The target was the bacterial RNA-binding protein Hfq.

Target sequence: MAEKFNLQDRFLNLLRVNRIEVKIYLEGGFQTKGMVKSFDNFTVLLEDGQEQTLVYKHAIKMMVPQKYVKLTNTSGKKED

Starting nanobody sequence: QVQLQESGGGLVQPGGSLRLSCAASGFTVRSSDMSWVRQAPGKGLEVVSDIIGEGGTTYYADSVRGRFTISRDNAKNTLYLQMNSLKPEDTAVYYCAKDVTWIGEPKIKYRGPGTQVTVSS

The two are predicted to dock like this:
């Protein structure tokens, strides 16, 4: 049986490893941006220069990357 | 260095239209997080619209959704705001901005000097 797929976590990890900055729109109309430093089941840690923002996943309305994120890079080429 | 210069403001009657332009230099608009931000008399800053990164995804504040359109011409490195069905409450100084965030109140890393839009009978 295939592992559970979590699109949000895959997207976040691709942002992190490819160092793609992201704009995050939050409930209440707020917005923040930065590099994804780390994340877990509930939170995302963003860094923007010397500023850090811990964003709760439940508050996220939309994530917009600065560059296109390829989701097709799942093959595990060299290591597999 | 980042430079932003707005133009196209003016006096217009309610229901009218204006198109704002923002000439950018020192960076590429196509790959940037660009915004229009306005400040009405006696009010704080309001993020009106964003256009984000290479994909060009747009965002609009509820107060302008359906009336305003953000766009860019990547060949001219220029940002636009088409404002239709203007209302007196749209009266504000409009700023072209880069890298805006908003937690509590808008934080603008780079902006131009602004252009005045006045909607009045």

Every structure and binding outcome described here came from computation rather than from experiment.

The first mutant carried W102K in the binder's CDR3 (numbering is sequential along each chain), and its predicted binding call was a large gain. Trp102 had rested against the target's Gly29 and Phe30 while making a backbone-to-backbone hydrogen bond with Gln31. Lysine kept that bond and packed against Gln31 instead. The bulky indole may have been an awkward fit beside this strand, where a slimmer side chain could settle more easily. This mutant became the current lead.

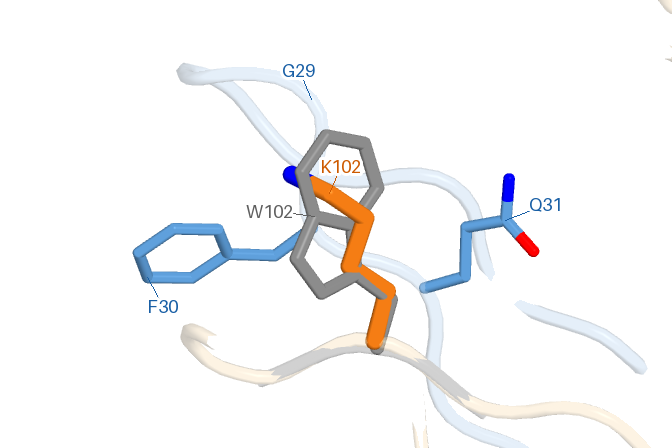
W102K is shown with the old side chain in gray, the new one in orange, and target residues Gly29, Phe30 and Gln31 in blue. Here and below, any dashes link polar atoms that lie close in one sampled model; the discussion ignores those that don't recur across predictions.

In the modelling, G53A in CDR2 appeared to compromise binding severely. Gly53 had only grazed the target's Gln66, yet with alanine the binder could not be placed reliably. Glycine fits spaces and backbone angles that other residues cannot, and the loop may have depended on that. Glycine was retained.

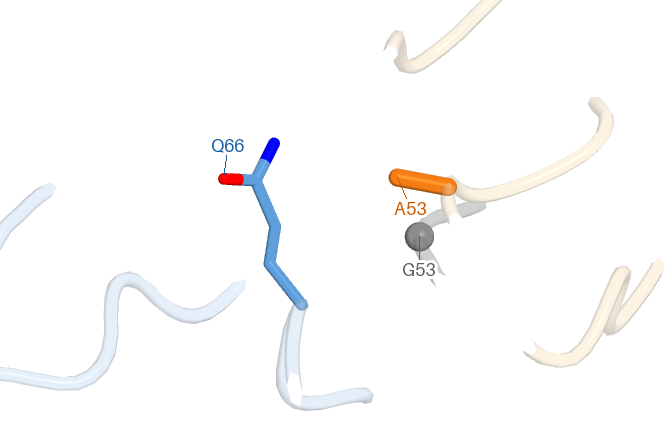
G53A is shown beside the target's Gln66.

In terms of predicted binding, D33F in CDR1 made the binder superior to the current lead. Asp33 had formed salt bridges with the target's Lys23 and Lys33. Phenylalanine gave those up but packed against both lysines, along with Glu21, Val22 and Gln66. Long charged side chains have hydrocarbon stems, and covering these with a ring apparently outweighed the lost charge pairs. D33F was carried forward with W102K.

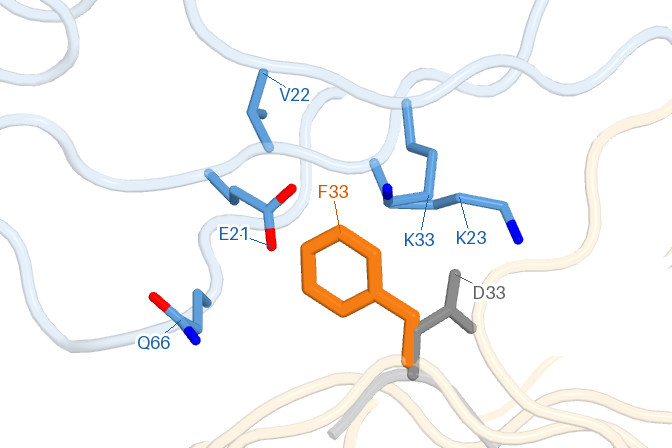
D33F is shown among target residues Glu21, Val22, Lys23, Lys33 and Gln66.

For E54T in CDR2, the computed call was no real difference. Like glutamate, threonine paired its backbone with the target's Gln66 and lay against Lys67. It also added a hydrogen bond to the Gln66 backbone, but such a bond may merely replace one with water. The current lead kept Glu54.

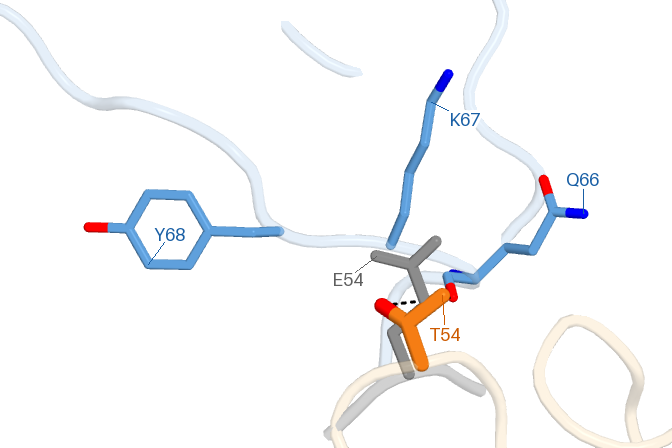
E54T is shown with target residues Gln66, Lys67 and Tyr68.

With D99P swapped into CDR3, the nanobody ended up a much weaker binder in the prediction. Asp99 had both touched the target's Lys33 and formed a salt bridge with it, whereas proline kept only the packing. The missing charge was a likely cause, although proline also constrains the backbone, and this mutant alone could not separate the two effects. It was set aside.

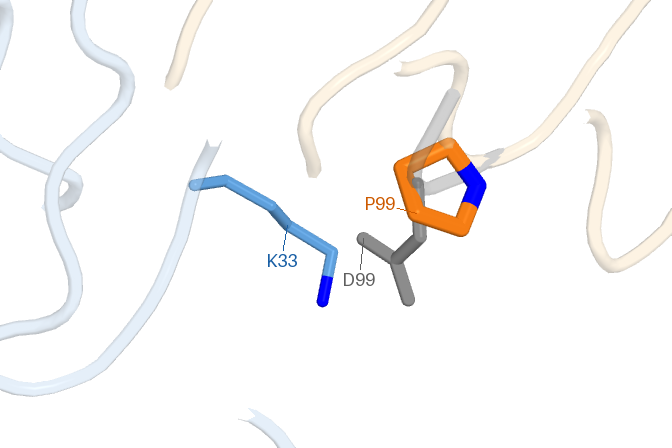
D99P is shown next to the target's Lys33.

Against the target, the F33M mutant was predicted to perform on par with the current lead. Methionine covered the target's Glu21, Val22, Lys23 and Lys33, missing only Gln66 among the ring's partners. A long, flexible nonpolar side chain thus seemed able to stand in for an aromatic one. With no clear advantage to the change, Phe33 stayed.

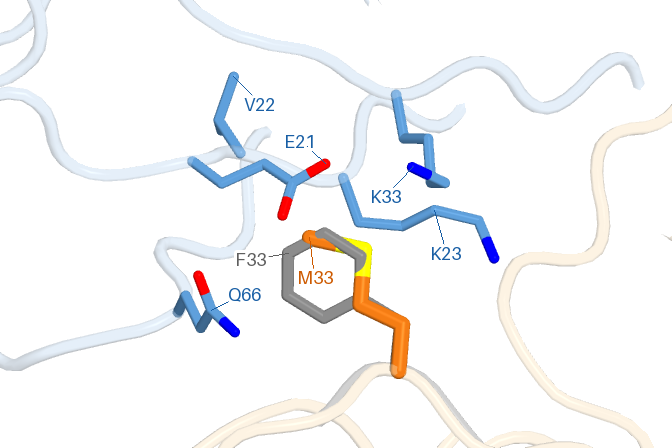
F33M is shown with the target's Glu21, Val22, Lys23, Lys33 and Gln66.

The predicted binding call for T101F in CDR3 was a large loss. Both side chains lay against the target's Thr32, but further along the loop the binder's Lys107 lost its salt bridge to the target's Glu51. Accommodating the larger ring may have shifted CDR3, a reason to inspect contacts beyond the substituted residue. Thr101 was kept.

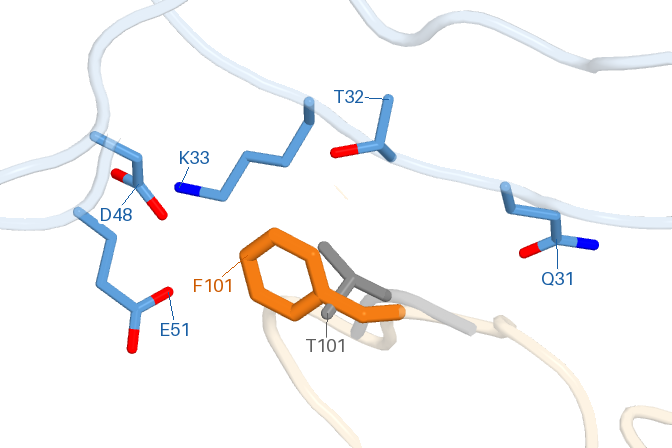
T101F is shown with target residues Gln31, Thr32, Lys33, Asp48 and Glu51.

According to the calculations, E54Y appeared to be neutral. Tyrosine preserved the backbone hydrogen bond with the target's Gln66 and the packing against Lys67. Since glutamate, threonine and tyrosine fared alike, this CDR2 position probably contributed mainly through its backbone. The substitution was not adopted.

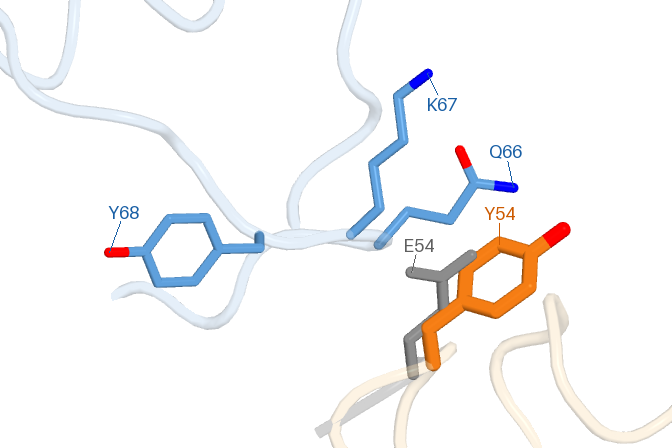
E54Y is shown beside target residues Gln66, Lys67 and Tyr68.

As for binding the target, D99T was expected to make the binder far inferior to the current lead. Threonine still touched the target's Lys33 but could not form a salt bridge. It lacks proline's backbone constraint and still fared poorly, which pointed to the lost negative charge as the shared problem. Asp99 remained.

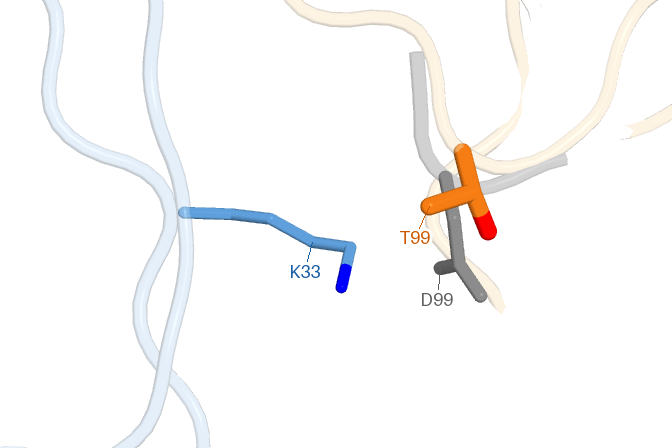
D99T is shown next to the target's Lys33.

D50K in CDR2 drew a computed call of far worse. Asp50 had hydrogen bonded to the target's Tyr25 and Gln31, and the lysine mutant yielded no dependable model of the complex. A charged lysine side chain cannot accept hydrogen bonds as a carboxylate does, and it may also have been repelled by the target's nearby Lys23. The current lead was unchanged.

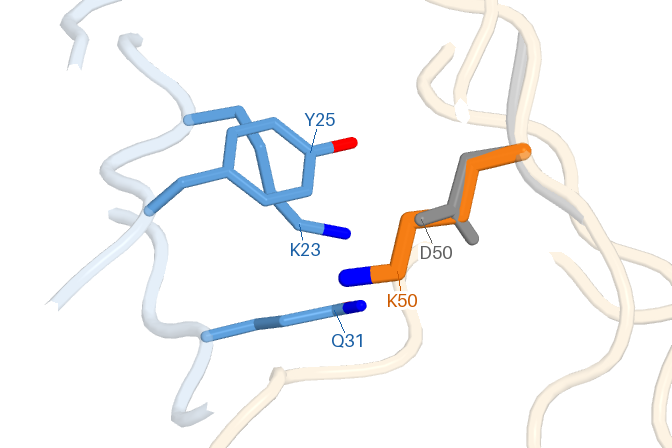
D50K is laid onto the earlier design's pose, with target residues Lys23, Tyr25 and Gln31.

Swapping in K109Q left the nanobody with modelled binding much like that of the current lead. Lys109, in CDR3, had only brushed the target's Asp48, and glutamine made no consistent contact with the target. Opposite charges that are merely near each other need not contribute much, as seemed to be the case here. Lys109 was left in place.

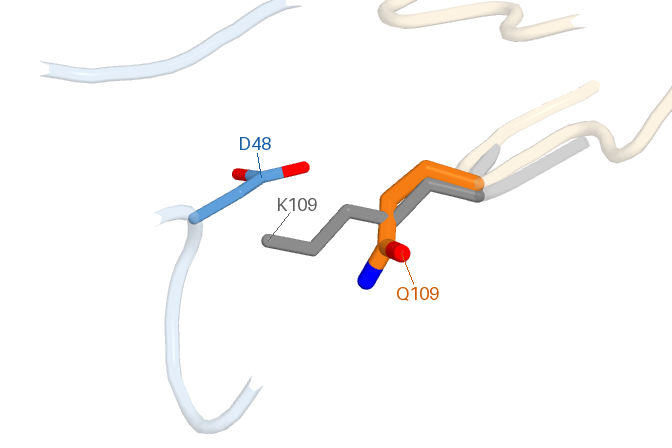
K109Q is shown with the target's Asp48.

Against Hfq, the F33L mutant performed far worse than the current lead in the prediction. Of the target patch that phenylalanine had covered, leucine reached only Lys23. Other contacts shifted too: the binder's Ser31 lost its backbone hydrogen bond to the target's Gln66, and Asp50 lost its bond to the target's Gln31. A new salt bridge from Asp50 to the target's Lys23 and new packing of the binder's Ile52 on the target's Tyr25 did not compensate. Branched leucine probably lacked the reach of phenylalanine or methionine, and it was dropped.

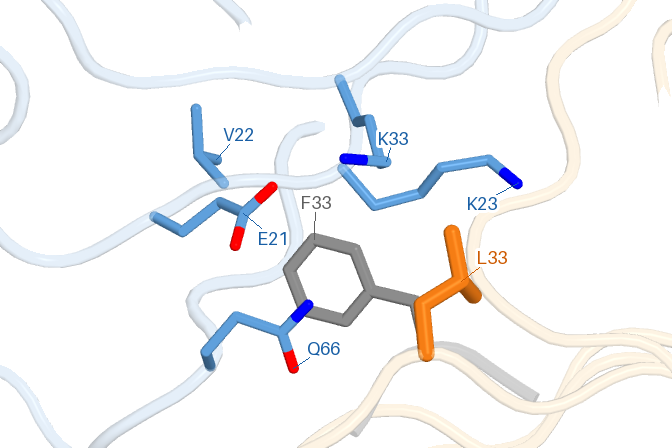
F33L is shown among target residues Glu21, Val22, Lys23, Lys33 and Gln66.

The predicted binding call for I103L in CDR3 was a gain. In the current lead, Ile103 had only skimmed the target's Phe30, Gln31, Thr32 and Thr53. Leucine settled against Thr32, although the binder's Lys102 stopped packing on the target's Gln31. Moving the branch point one carbon outward presumably let the same nonpolar volume fit the strand more closely. I103L joined W102K and D33F in the current lead.

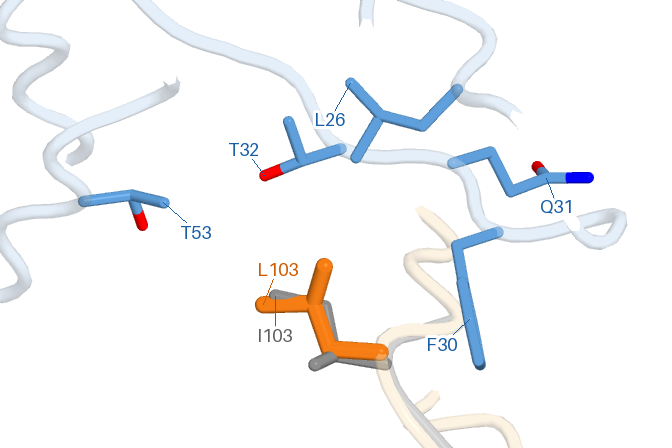
I103L is shown with target residues Leu26, Phe30, Gln31, Thr32 and Thr53.

In the modelling, D50I appeared to compromise binding badly. Isoleucine had no polar group to replace the aspartate's hydrogen bonds with the target's Tyr25 and Gln31, and no trustworthy bound arrangement emerged. With a positive and a nonpolar replacement both faring poorly, the small carboxylate itself seemed important. Asp50 was retained.

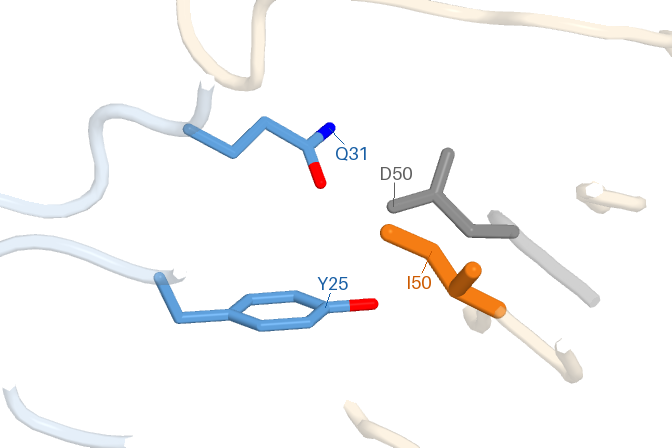
D50I is shown beside the target's Tyr25 and Gln31.

In terms of expected binding, K107L in CDR3 made the binder inferior to the current lead. Lys107 had formed a salt bridge with the target's Glu51, while leucine found no lasting partner. The binder's Lys102 regained its packing on the target's Gln31, but this apparently did not repay the lost charge pair. Lys107 stayed.

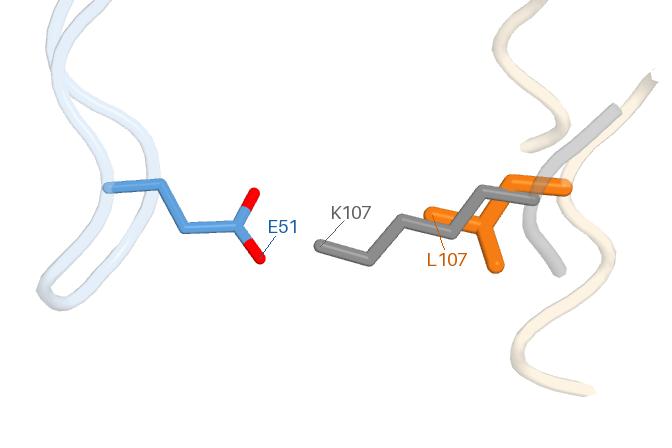
K107L is shown with the target's Glu51.

For F33Y, the computed call was far worse. Tyrosine hydrogen bonded to the target's Glu21 and the backbone of Val22, and it still packed against Glu21, Lys33 and Gln66, but no longer against Val22 or Lys23. Satisfying the added hydroxyl may have drawn the ring away from surfaces that both phenylalanine and methionine covered. Despite the extra hydrogen bonds, the substitution was not kept.

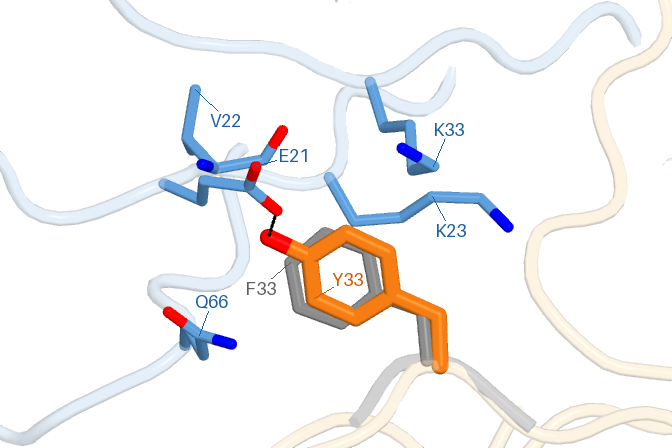
F33Y is shown with the target's Glu21, Val22, Lys23, Lys33 and Gln66.

With L103K swapped in, the nanobody ended up a weaker binder by prediction. Lysine traded leucine's packing on the target's Thr32 for a hydrogen bond to Thr53. Meanwhile, the target's Gln31 regained packing from the binder's Lys102 but lost its hydrogen bond with Asp50. A fitted nonpolar contact seemed to suit this spot better, although the disturbance at Asp50 could also have contributed. Leu103 remained.

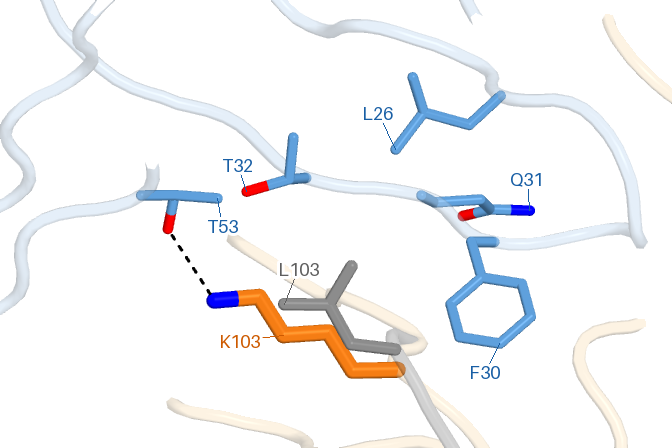
L103K is shown among target residues Leu26, Phe30, Gln31, Thr32 and Thr53.

Against the target, the K102N mutant was computed to perform on par with the current lead. Asparagine made the same backbone hydrogen bond with the target's Gln31 as lysine had. This suggested that the earlier gain from W102K owed more to removing tryptophan than to adding a positive charge. The current lead kept Lys102.

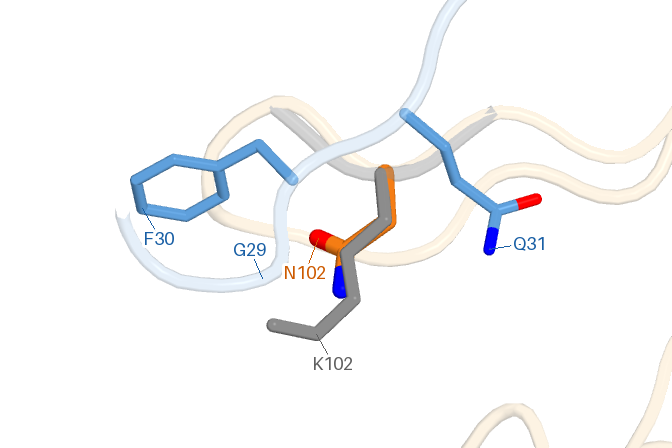
K102N is shown beside target residues Gly29, Phe30 and Gln31.

E54Y was tried again, now with Leu103 present, and its predicted binding call was essentially no change. The backbone bond to the target's Gln66 and the contact with Lys67 both persisted, so the substitution in CDR3 had not evidently altered this position's tolerance. Glu54 stayed.

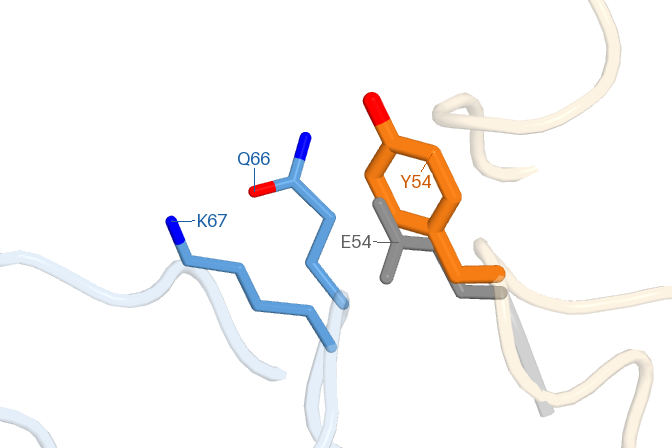
E54Y is shown with the target's Gln66 and Lys67.

The best design overall was D33F/W102K/I103L. It was predicted to bind far better than the starting nanobody, and its interface was modelled with confidence.

Final sequence: QVQLQESGGGLVQPGGSLRLSCAASGFTVRSSFMSWVRQAPGKGLEVVSDIIGEGGTTYYADSVRGRFTISRDNAKNTLYLQMNSLKPEDTAVYYCAKDVTKLGEPKIKYRGPGTQVTVSS

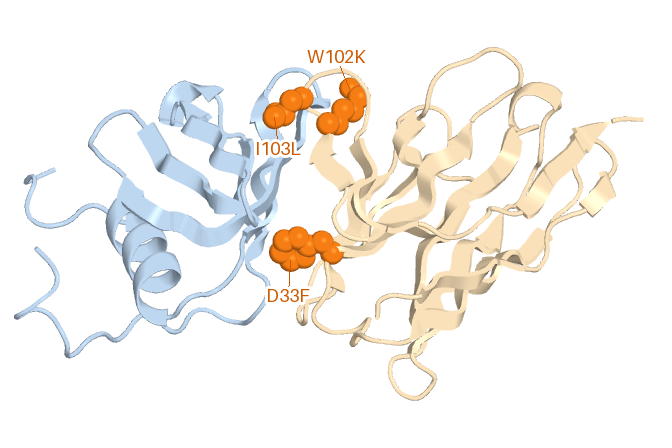
The whole final complex is shown with Hfq in pale blue, the binder in pale orange, and the side chains of D33F/W102K/I103L as orange spheres.

Taken together, the predictions favored a binder that combined polar anchors with closely fitted nonpolar side chains. The anchors were Asp50, hydrogen bonded to the target's Tyr25 and Gln31; Asp99, paired with the target's Lys33; and, with a smaller penalty for its loss, Lys107, paired with the target's Glu51. Binder position 33 did best with phenylalanine or methionine spanning the target's Glu21, Val22, Lys23 and Lys33, and position 103 with leucine against the target's Thr32. Positions 54 and 102 bonded through their backbones and allowed more choice: glutamate, threonine or tyrosine at the former, and lysine or asparagine at the latter. The binder's Ser31, Ile52, Thr57, Tyr59 and Val100 also made contacts, but their preferences went untested.

The predictions disfavored removing the anchors, enlarging Gly53 even to alanine, and placing phenylalanine at 101, tryptophan at 102 or lysine at 103. They also disfavored leucine and tyrosine at binder position 33, where broad nonpolar coverage of the target appeared to matter more than hydrophobicity alone or additional hydrogen bonds.